Side-chain replacements in a minibinder against a four helix bundle protein

The target was a four helix bundle protein from Verrucomicrobiota: MSTVDLQELRVYQLAMRVGEDVWSLTVGWEWMTQQTVGLQWIRSADSIAVHISEGYGRGSAKENIKFCYDALGALSQTQTWLDKARARSLVLESAARELALKLDALRRQLDSYIESLDLNQSNTVRETSRDGSIHLLPLEEFFLPRTPAWNN

The starting design was an 80-residue helical minibinder: MTEKSRKSLEALAKKLKDPKKHQAQINKFKVKIQELKDLQKRLKEEGLSPKKSEELKDSQEQLKMYQEEFKLFKELIAKQ

Predicted structure:
Amino acid sequence: MSTVDLQELRVYQLAMRVGEDVWSLTVGWEWMTQQTVGLQWIRSADSIAVHISEGYGRGSAKENIKFCYDALGALSQTQTWLDKARARSLVLESAARELALKLDALRRQLDSYIESLDLNQSNTVRETSRDGSIHLLPLEEFFLPRTPAWNN
Amino acid sequence: MTEKSRKSLEALAKKLKDPKKHQAQINKFKVKIQELKDLQKRLKEEGLSPKKSEELKDSQEQLKMYQEEFKLFKELIAKQ
Repeated sequence: MSTVDLQELRVYQLAMRVGEDVWSLTVGWEWMTQQTVGLQWIRSADSIAVHISEGYGRGSAKENIKFCYDALGALSQTQTWLDKARARSLVLESAARELALKLDALRRQLDSYIESLDLNQSNTVRETSRDGSIHLLPLEEFFLPRTPAWNN
Repeated sequence: MTEKSRKSLEALAKKLKDPKKHQAQINKFKVKIQELKDLQKRLKEEGLSPKKSEELKDSQEQLKMYQEEFKLFKELIAKQ
């Protein structure tokens, strides 16, 4: 792992929070609903963070980006299940709006993260570690708590 | 308040027949409302930027939704 812990990656933290929100929304559902809608929704929501984590553990930006696209896929599934839960009156509209805002923010952060990994790969392919291996340098604006002036 | 929002709240009130579950849901509303009020206070204290101004607006809209749902929820369980 790089010098920055995965637990400090902002996009990972937001994905983890989305997973917890979906768990909280579904844990009290009636059995039949939980075993159908709940099961699929929880799986897709938790997969977002899992894919981000897996990509972070790879040795190259190219492989990391691949798993970040898998995370975008899981995010889309999570949004679809939110839409279904709303249509079936399984969630309060306030809670649904709150989660929808988080999913929008997560998508924007994930898109920016992918873009920065791709850009840094182009600019940092020649950066080497002390043992000569090529490293993907983490972008500080994507990590807690070192925050320079923020853009998107 | 939208028709969909009312339907979801009516379904919830009908499902939560136990008075202990009524109180648990009331507490969830109170916690969310307080969290949004605390967030708004913090955003105002941090100074305005375009991003923080939009976040404040979203939080204000979200607070209004929770307050409207909470009011209706209390009315619905009082009728049971």

The site comprised a target loop, Ser89, Leu90, Val91 and Leu92, and the helical residues on either side: Arg86, Glu93, Ser94, Ala95, Arg97, Glu98 and Leu101. All structures and binding outcomes here came from computation, and none was measured. Each variant was built on, and compared with, the baseline, meaning the best design up to that point. Replacements always refer to the binder.

1. With p.Lys32Met, the modelled interaction got much weaker. Lys32, on binder helix 2, had formed a salt bridge with target Glu98. Methionine offered similar reach without the charge, and the variant could not be placed reliably on the target, suggesting that the charge mattered.

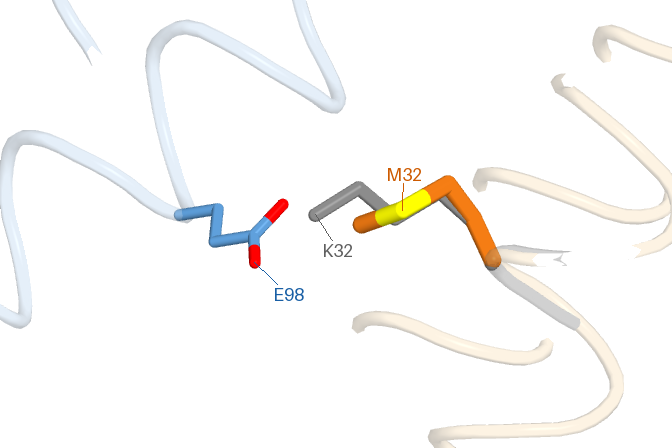
The p.Lys32Met variant laid onto the baseline pose, with the old side chain gray, the new one orange and target Glu98 blue. These views use one predicted model apiece and draw its polar contacts as dashes; a bond that most other predictions lack is treated as absent in the text.

2. The replacement p.Met65Tyr was predicted to impair binding. Met65, on binder helix 3, had lain against target Glu93, Ser94 and Arg97. No dependable pose emerged with tyrosine, whose rigid ring may have fitted poorly where a flexible chain could follow the surface.

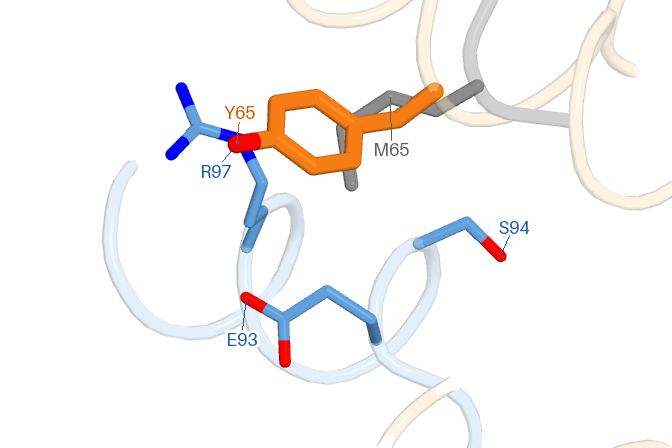
The replacement p.Met65Tyr beside target Glu93, Ser94 and Arg97.

3. The variant p.Lys32Leu/p.Gln62Met was far less likely to bind, by the model. Gln62, on binder helix 3, had hydrogen-bonded to target Arg97 and the Ser94 backbone. Hydrophobic side chains could reproduce neither those bonds nor the salt bridge to target Glu98, and the binding geometry became uncertain. Losing the lysine could have been enough, so the effect of Met62 remained unknown.

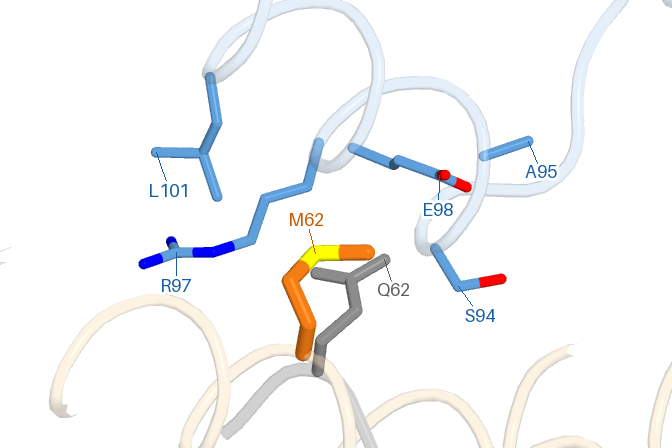
The replacement p.Gln62Met with target Ser94, Ala95, Arg97, Glu98 and Leu101.

4. Together, p.Ser8Leu/p.Glu61Asp were predicted to diminish binding sharply. Ser8, on binder helix 1, had nestled against target Ser89 and Leu92 and hydrogen-bonded to the Val91 backbone, while Glu61, on helix 3, had formed a salt bridge with target Arg97. The variant had no convincing placement. Leucine may have crowded the loop, or the shorter aspartate may have fallen short of the arginine.

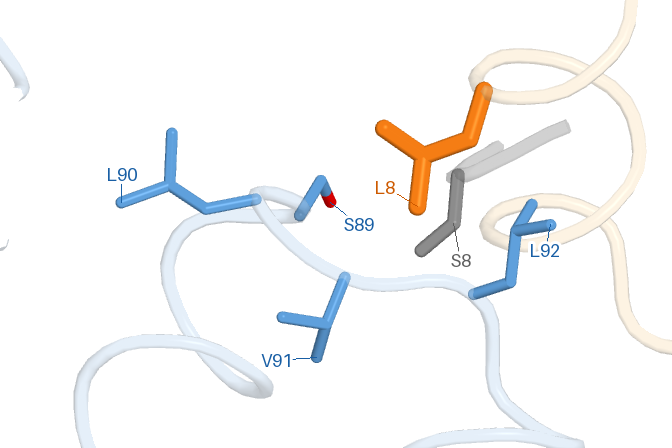
The replacement p.Ser8Leu beside target Ser89, Leu90, Val91 and Leu92.

5. The modelled interaction got weaker with p.Lys32His, and the pose was unreliable. Histidine is shorter than lysine and mostly neutral, so it probably substituted poorly in the salt bridge with target Glu98. Its polarity might explain why it cost less than methionine had.

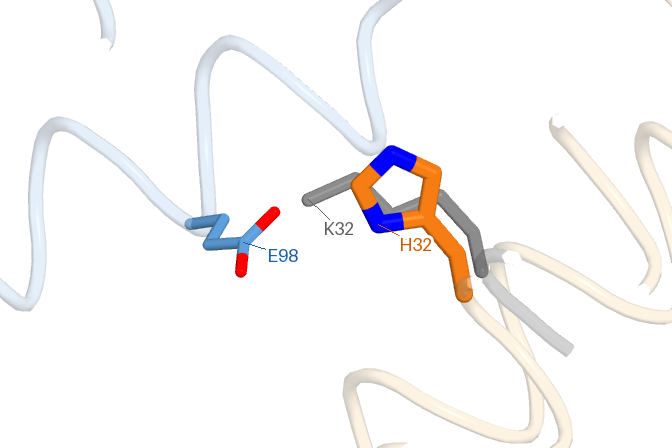
The replacement p.Lys32His near target Glu98.

6. Predicted binding was essentially unchanged by p.Lys7Thr, which was not kept. Both side chains at this helix 1 position only grazed target Ser89, so there was apparently little to gain or lose.

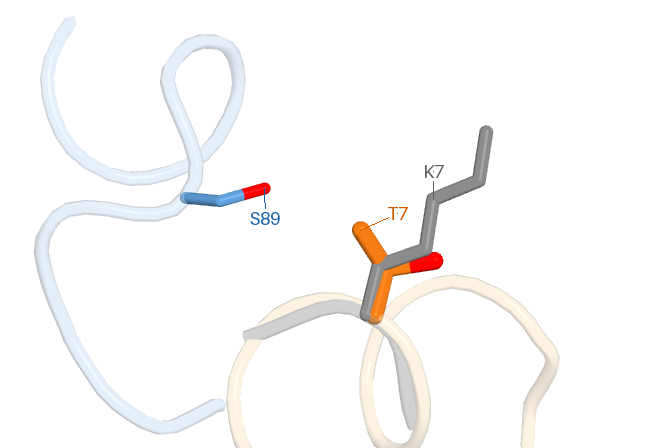
The replacement p.Lys7Thr near target Ser89.

7. By the model, p.Leu9Phe made the design much less likely to bind. Leu9, on binder helix 1, had shared target Leu92 with binder Leu12 and Phe29. Phenylalanine preserved the hydrophobic character but yielded no trustworthy complex, perhaps because this cluster lacked room for another ring.

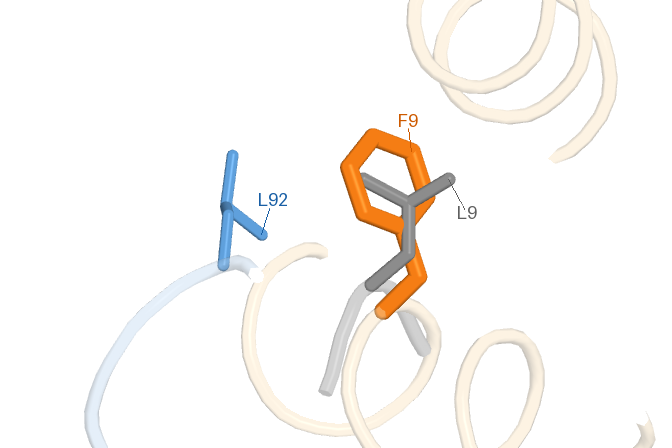
The p.Leu9Phe variant superimposed on the baseline pose, with target Leu92.

8. The pair p.Lys4Ala/p.Ser5Ala was predicted to diminish binding. On binder helix 1, Lys4 had brushed target Arg86 and Glu93, whereas Ala4 skimmed Ser89; Ala5 still rested on target Glu93, as serine had. Farther away, a backbone hydrogen bond between binder Asp58 and target Arg97 disappeared. The binder may have shifted, but the local contacts offered little explanation.

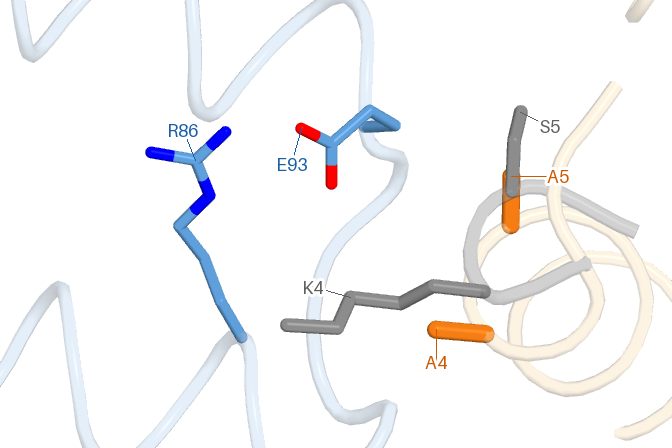
The replacements p.Lys4Ala/p.Ser5Ala with target Arg86 and Glu93.

9. With p.Ser5Asp/p.Ser8Trp, the modelled interaction became far weaker and lacked a well-defined pose. Aspartate put a negative charge where serine had touched target Glu93, and tryptophan put great bulk where serine had bonded to the target's Val91 backbone. Repulsion and crowding were both plausible, but could not be separated.

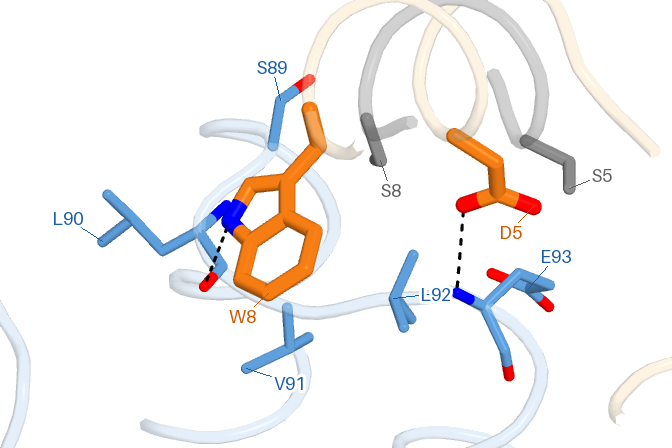
The replacements p.Ser5Asp/p.Ser8Trp with target Ser89, Leu90, Val91, Leu92 and Glu93.

10. The replacement p.Glu69Tyr was predicted to impair binding severely. Glu69, on binder helix 3, had hydrogen-bonded to both the backbone and the side chain of target Ser94. A carboxylate suits that double role, which tyrosine probably could not fill, and the binder's position was left in doubt.

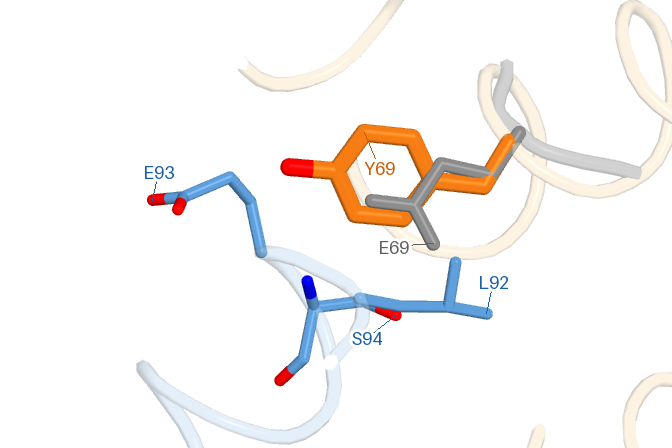
The p.Glu69Tyr variant laid onto the baseline pose, with target Leu92, Glu93 and Ser94.

11. The variant p.Phe29Met/p.Lys32Met was much less likely to bind, by the model, and gave no reliable complex. Binder helix 2 lost both the ring that had leaned on target Leu92 and the charge facing target Glu98. Since p.Lys32Met alone had been very damaging, this revealed little about position 29.

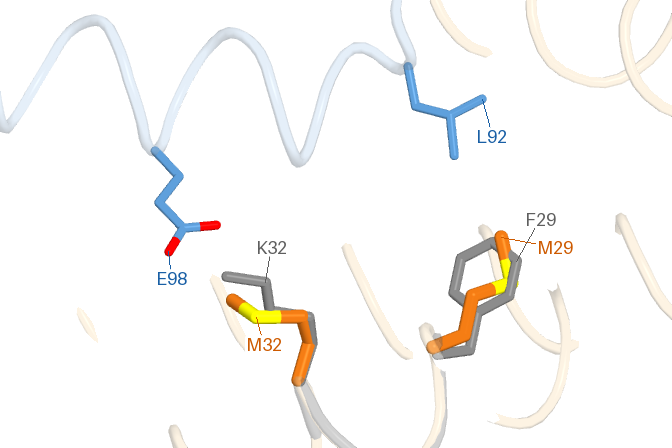
The p.Phe29Met/p.Lys32Met variant overlaid on the baseline pose, with target Leu92 and Glu98.

12. The replacement p.Leu36His was predicted to boost binding greatly, and this variant became the baseline. Leu36, on binder helix 2, had made no lasting contact with the target. Histidine hydrogen-bonded to target Glu98, already the partner of binder Lys32 and Tyr66. An extra donor for that carboxylate probably explained the gain, which came even though binder Lys4 now lay near the like-charged target Arg86.

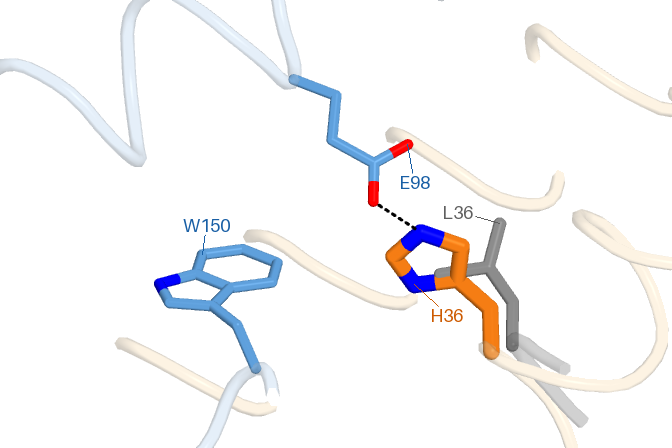
The replacement p.Leu36His with target Glu98 and Trp150.

13. On the His36 baseline, p.Ser5Glu/p.Glu55Gln made the modelled interaction much weaker. Binder Glu5 still touched target Glu93, while position 55, on helix 3, had no persistent contact before or after. Binder Lys4 drew away from target Arg86 and Glu93, and binder Ser8 lost its packing against target Leu92. Repulsion between the glutamates may have displaced helix 1, although neither replacement was tested alone.

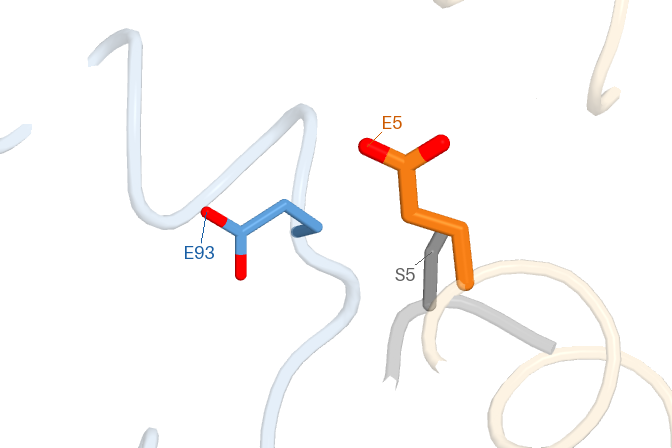
The replacement p.Ser5Glu beside target Glu93.

14. With p.Glu69Arg, the design was far less likely to bind, by the model. Binder Glu69 had sat against target Leu92 and Ser94, hydrogen-bonding to the latter's backbone and side chain. Arginine, a long, positive donor, produced no credible pose. As with tyrosine, the likely problem was the loss of a well-placed acceptor.

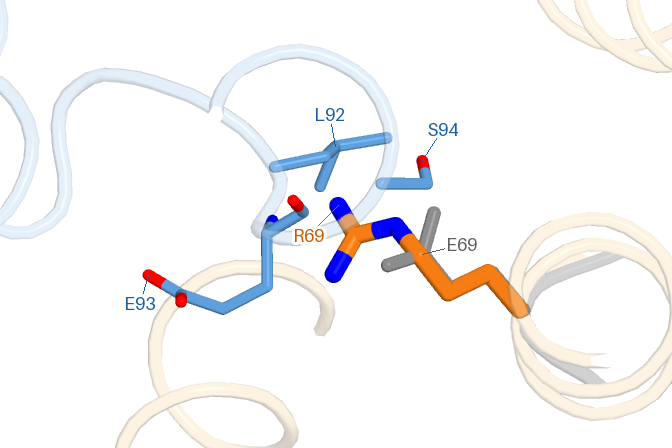
The p.Glu69Arg variant superimposed on the baseline pose, with target Leu92, Glu93 and Ser94.

15. The pair p.Leu9Val/p.Lys15Arg was predicted to improve binding, and both joined His36 in the baseline. Binder Val9 kept the contact with target Leu92. Farther along helix 1, Lys15 had only brushed target Gly28, Trp29 and Glu30, whereas Arg15 lay against target Leu90 and hydrogen-bonded to the Ser89 and Leu90 backbone. Binder Ser8 gained a bond to the backbone of target Glu93, binder Ser5 lost contact with that residue, and binder Lys4 left target Arg86. Arginine's guanidinium suits exposed loop carbonyls, but the smaller valine may also have contributed.

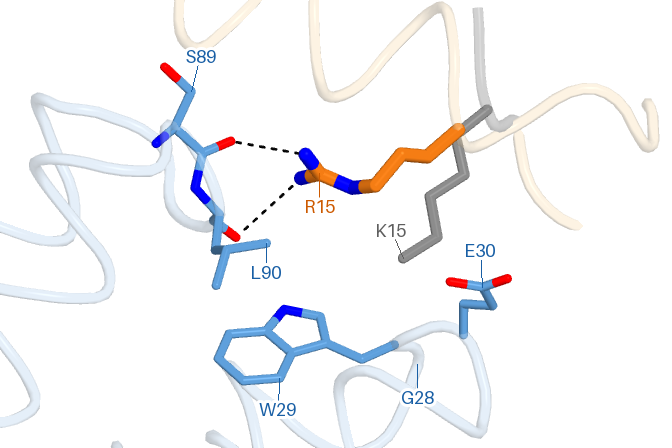
The replacement p.Lys15Arg with target Gly28, Trp29, Glu30, Ser89 and Leu90.

16. The modelled interaction got stronger with p.Gln62Val, which was kept. Valine gave up glutamine's hydrogen bonds to target Arg97 and the Ser94 backbone, retaining only the packing against Glu98. Binder Lys32 now also packed against target Glu98, binder Ser5 regained target Glu93, and binder Lys4 again approached target Arg86. A compact side chain may have let the helices settle more snugly, outweighing the lost bonds.

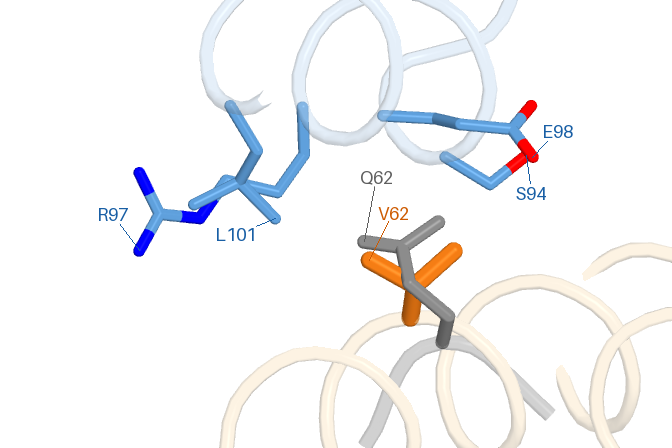
The replacement p.Gln62Val with target Ser94, Arg97, Glu98 and Leu101.

The best design overall carried p.Leu9Val/p.Lys15Arg/p.Leu36His/p.Gln62Val and was, by the model, far more likely to bind than the start, with a confidently predicted interface.

Its sequence was: MTEKSRKSVEALAKRLKDPKKHQAQINKFKVKIQEHKDLQKRLKEEGLSPKKSEELKDSQEVLKMYQEEFKLFKELIAKQ

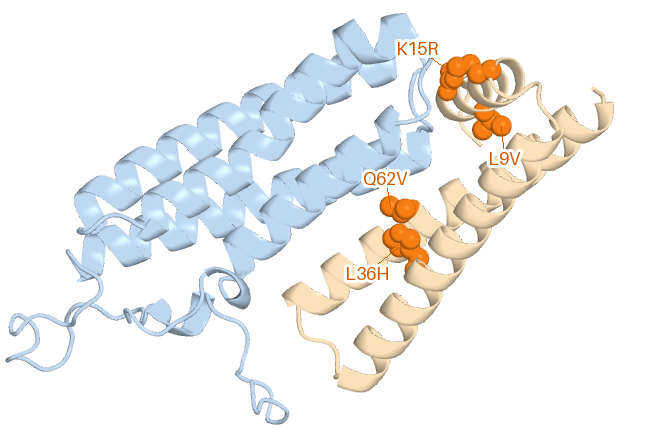
The whole final complex, with the target pale blue, the binder pale orange and side chains that differ from the start as orange spheres.

The predictions favored a binder that surrounded target Glu98, using a positive charge at position 32, hydrogen-bond donors in His36 and Tyr66, and a compact valine at 62. Along the same target helix, they favored a carboxylate at binder position 69 for target Ser94 and a flexible methionine at 65, with binder Glu61 retained opposite target Arg97. At the loop, the preferred design covered target Leu92 with Leu12 and Phe29, kept small serines at 5 and 8 and an aliphatic residue at 9, and offered Arg15 to the target backbone.

The predictions disfavored removing the charge at binder position 32, placing aromatic rings at 9 or 65, and exchanging Glu69 for tyrosine or arginine. Bulk at 8 and an acid at 5, next to target Glu93, also looked best avoided, though that evidence came only from paired replacements.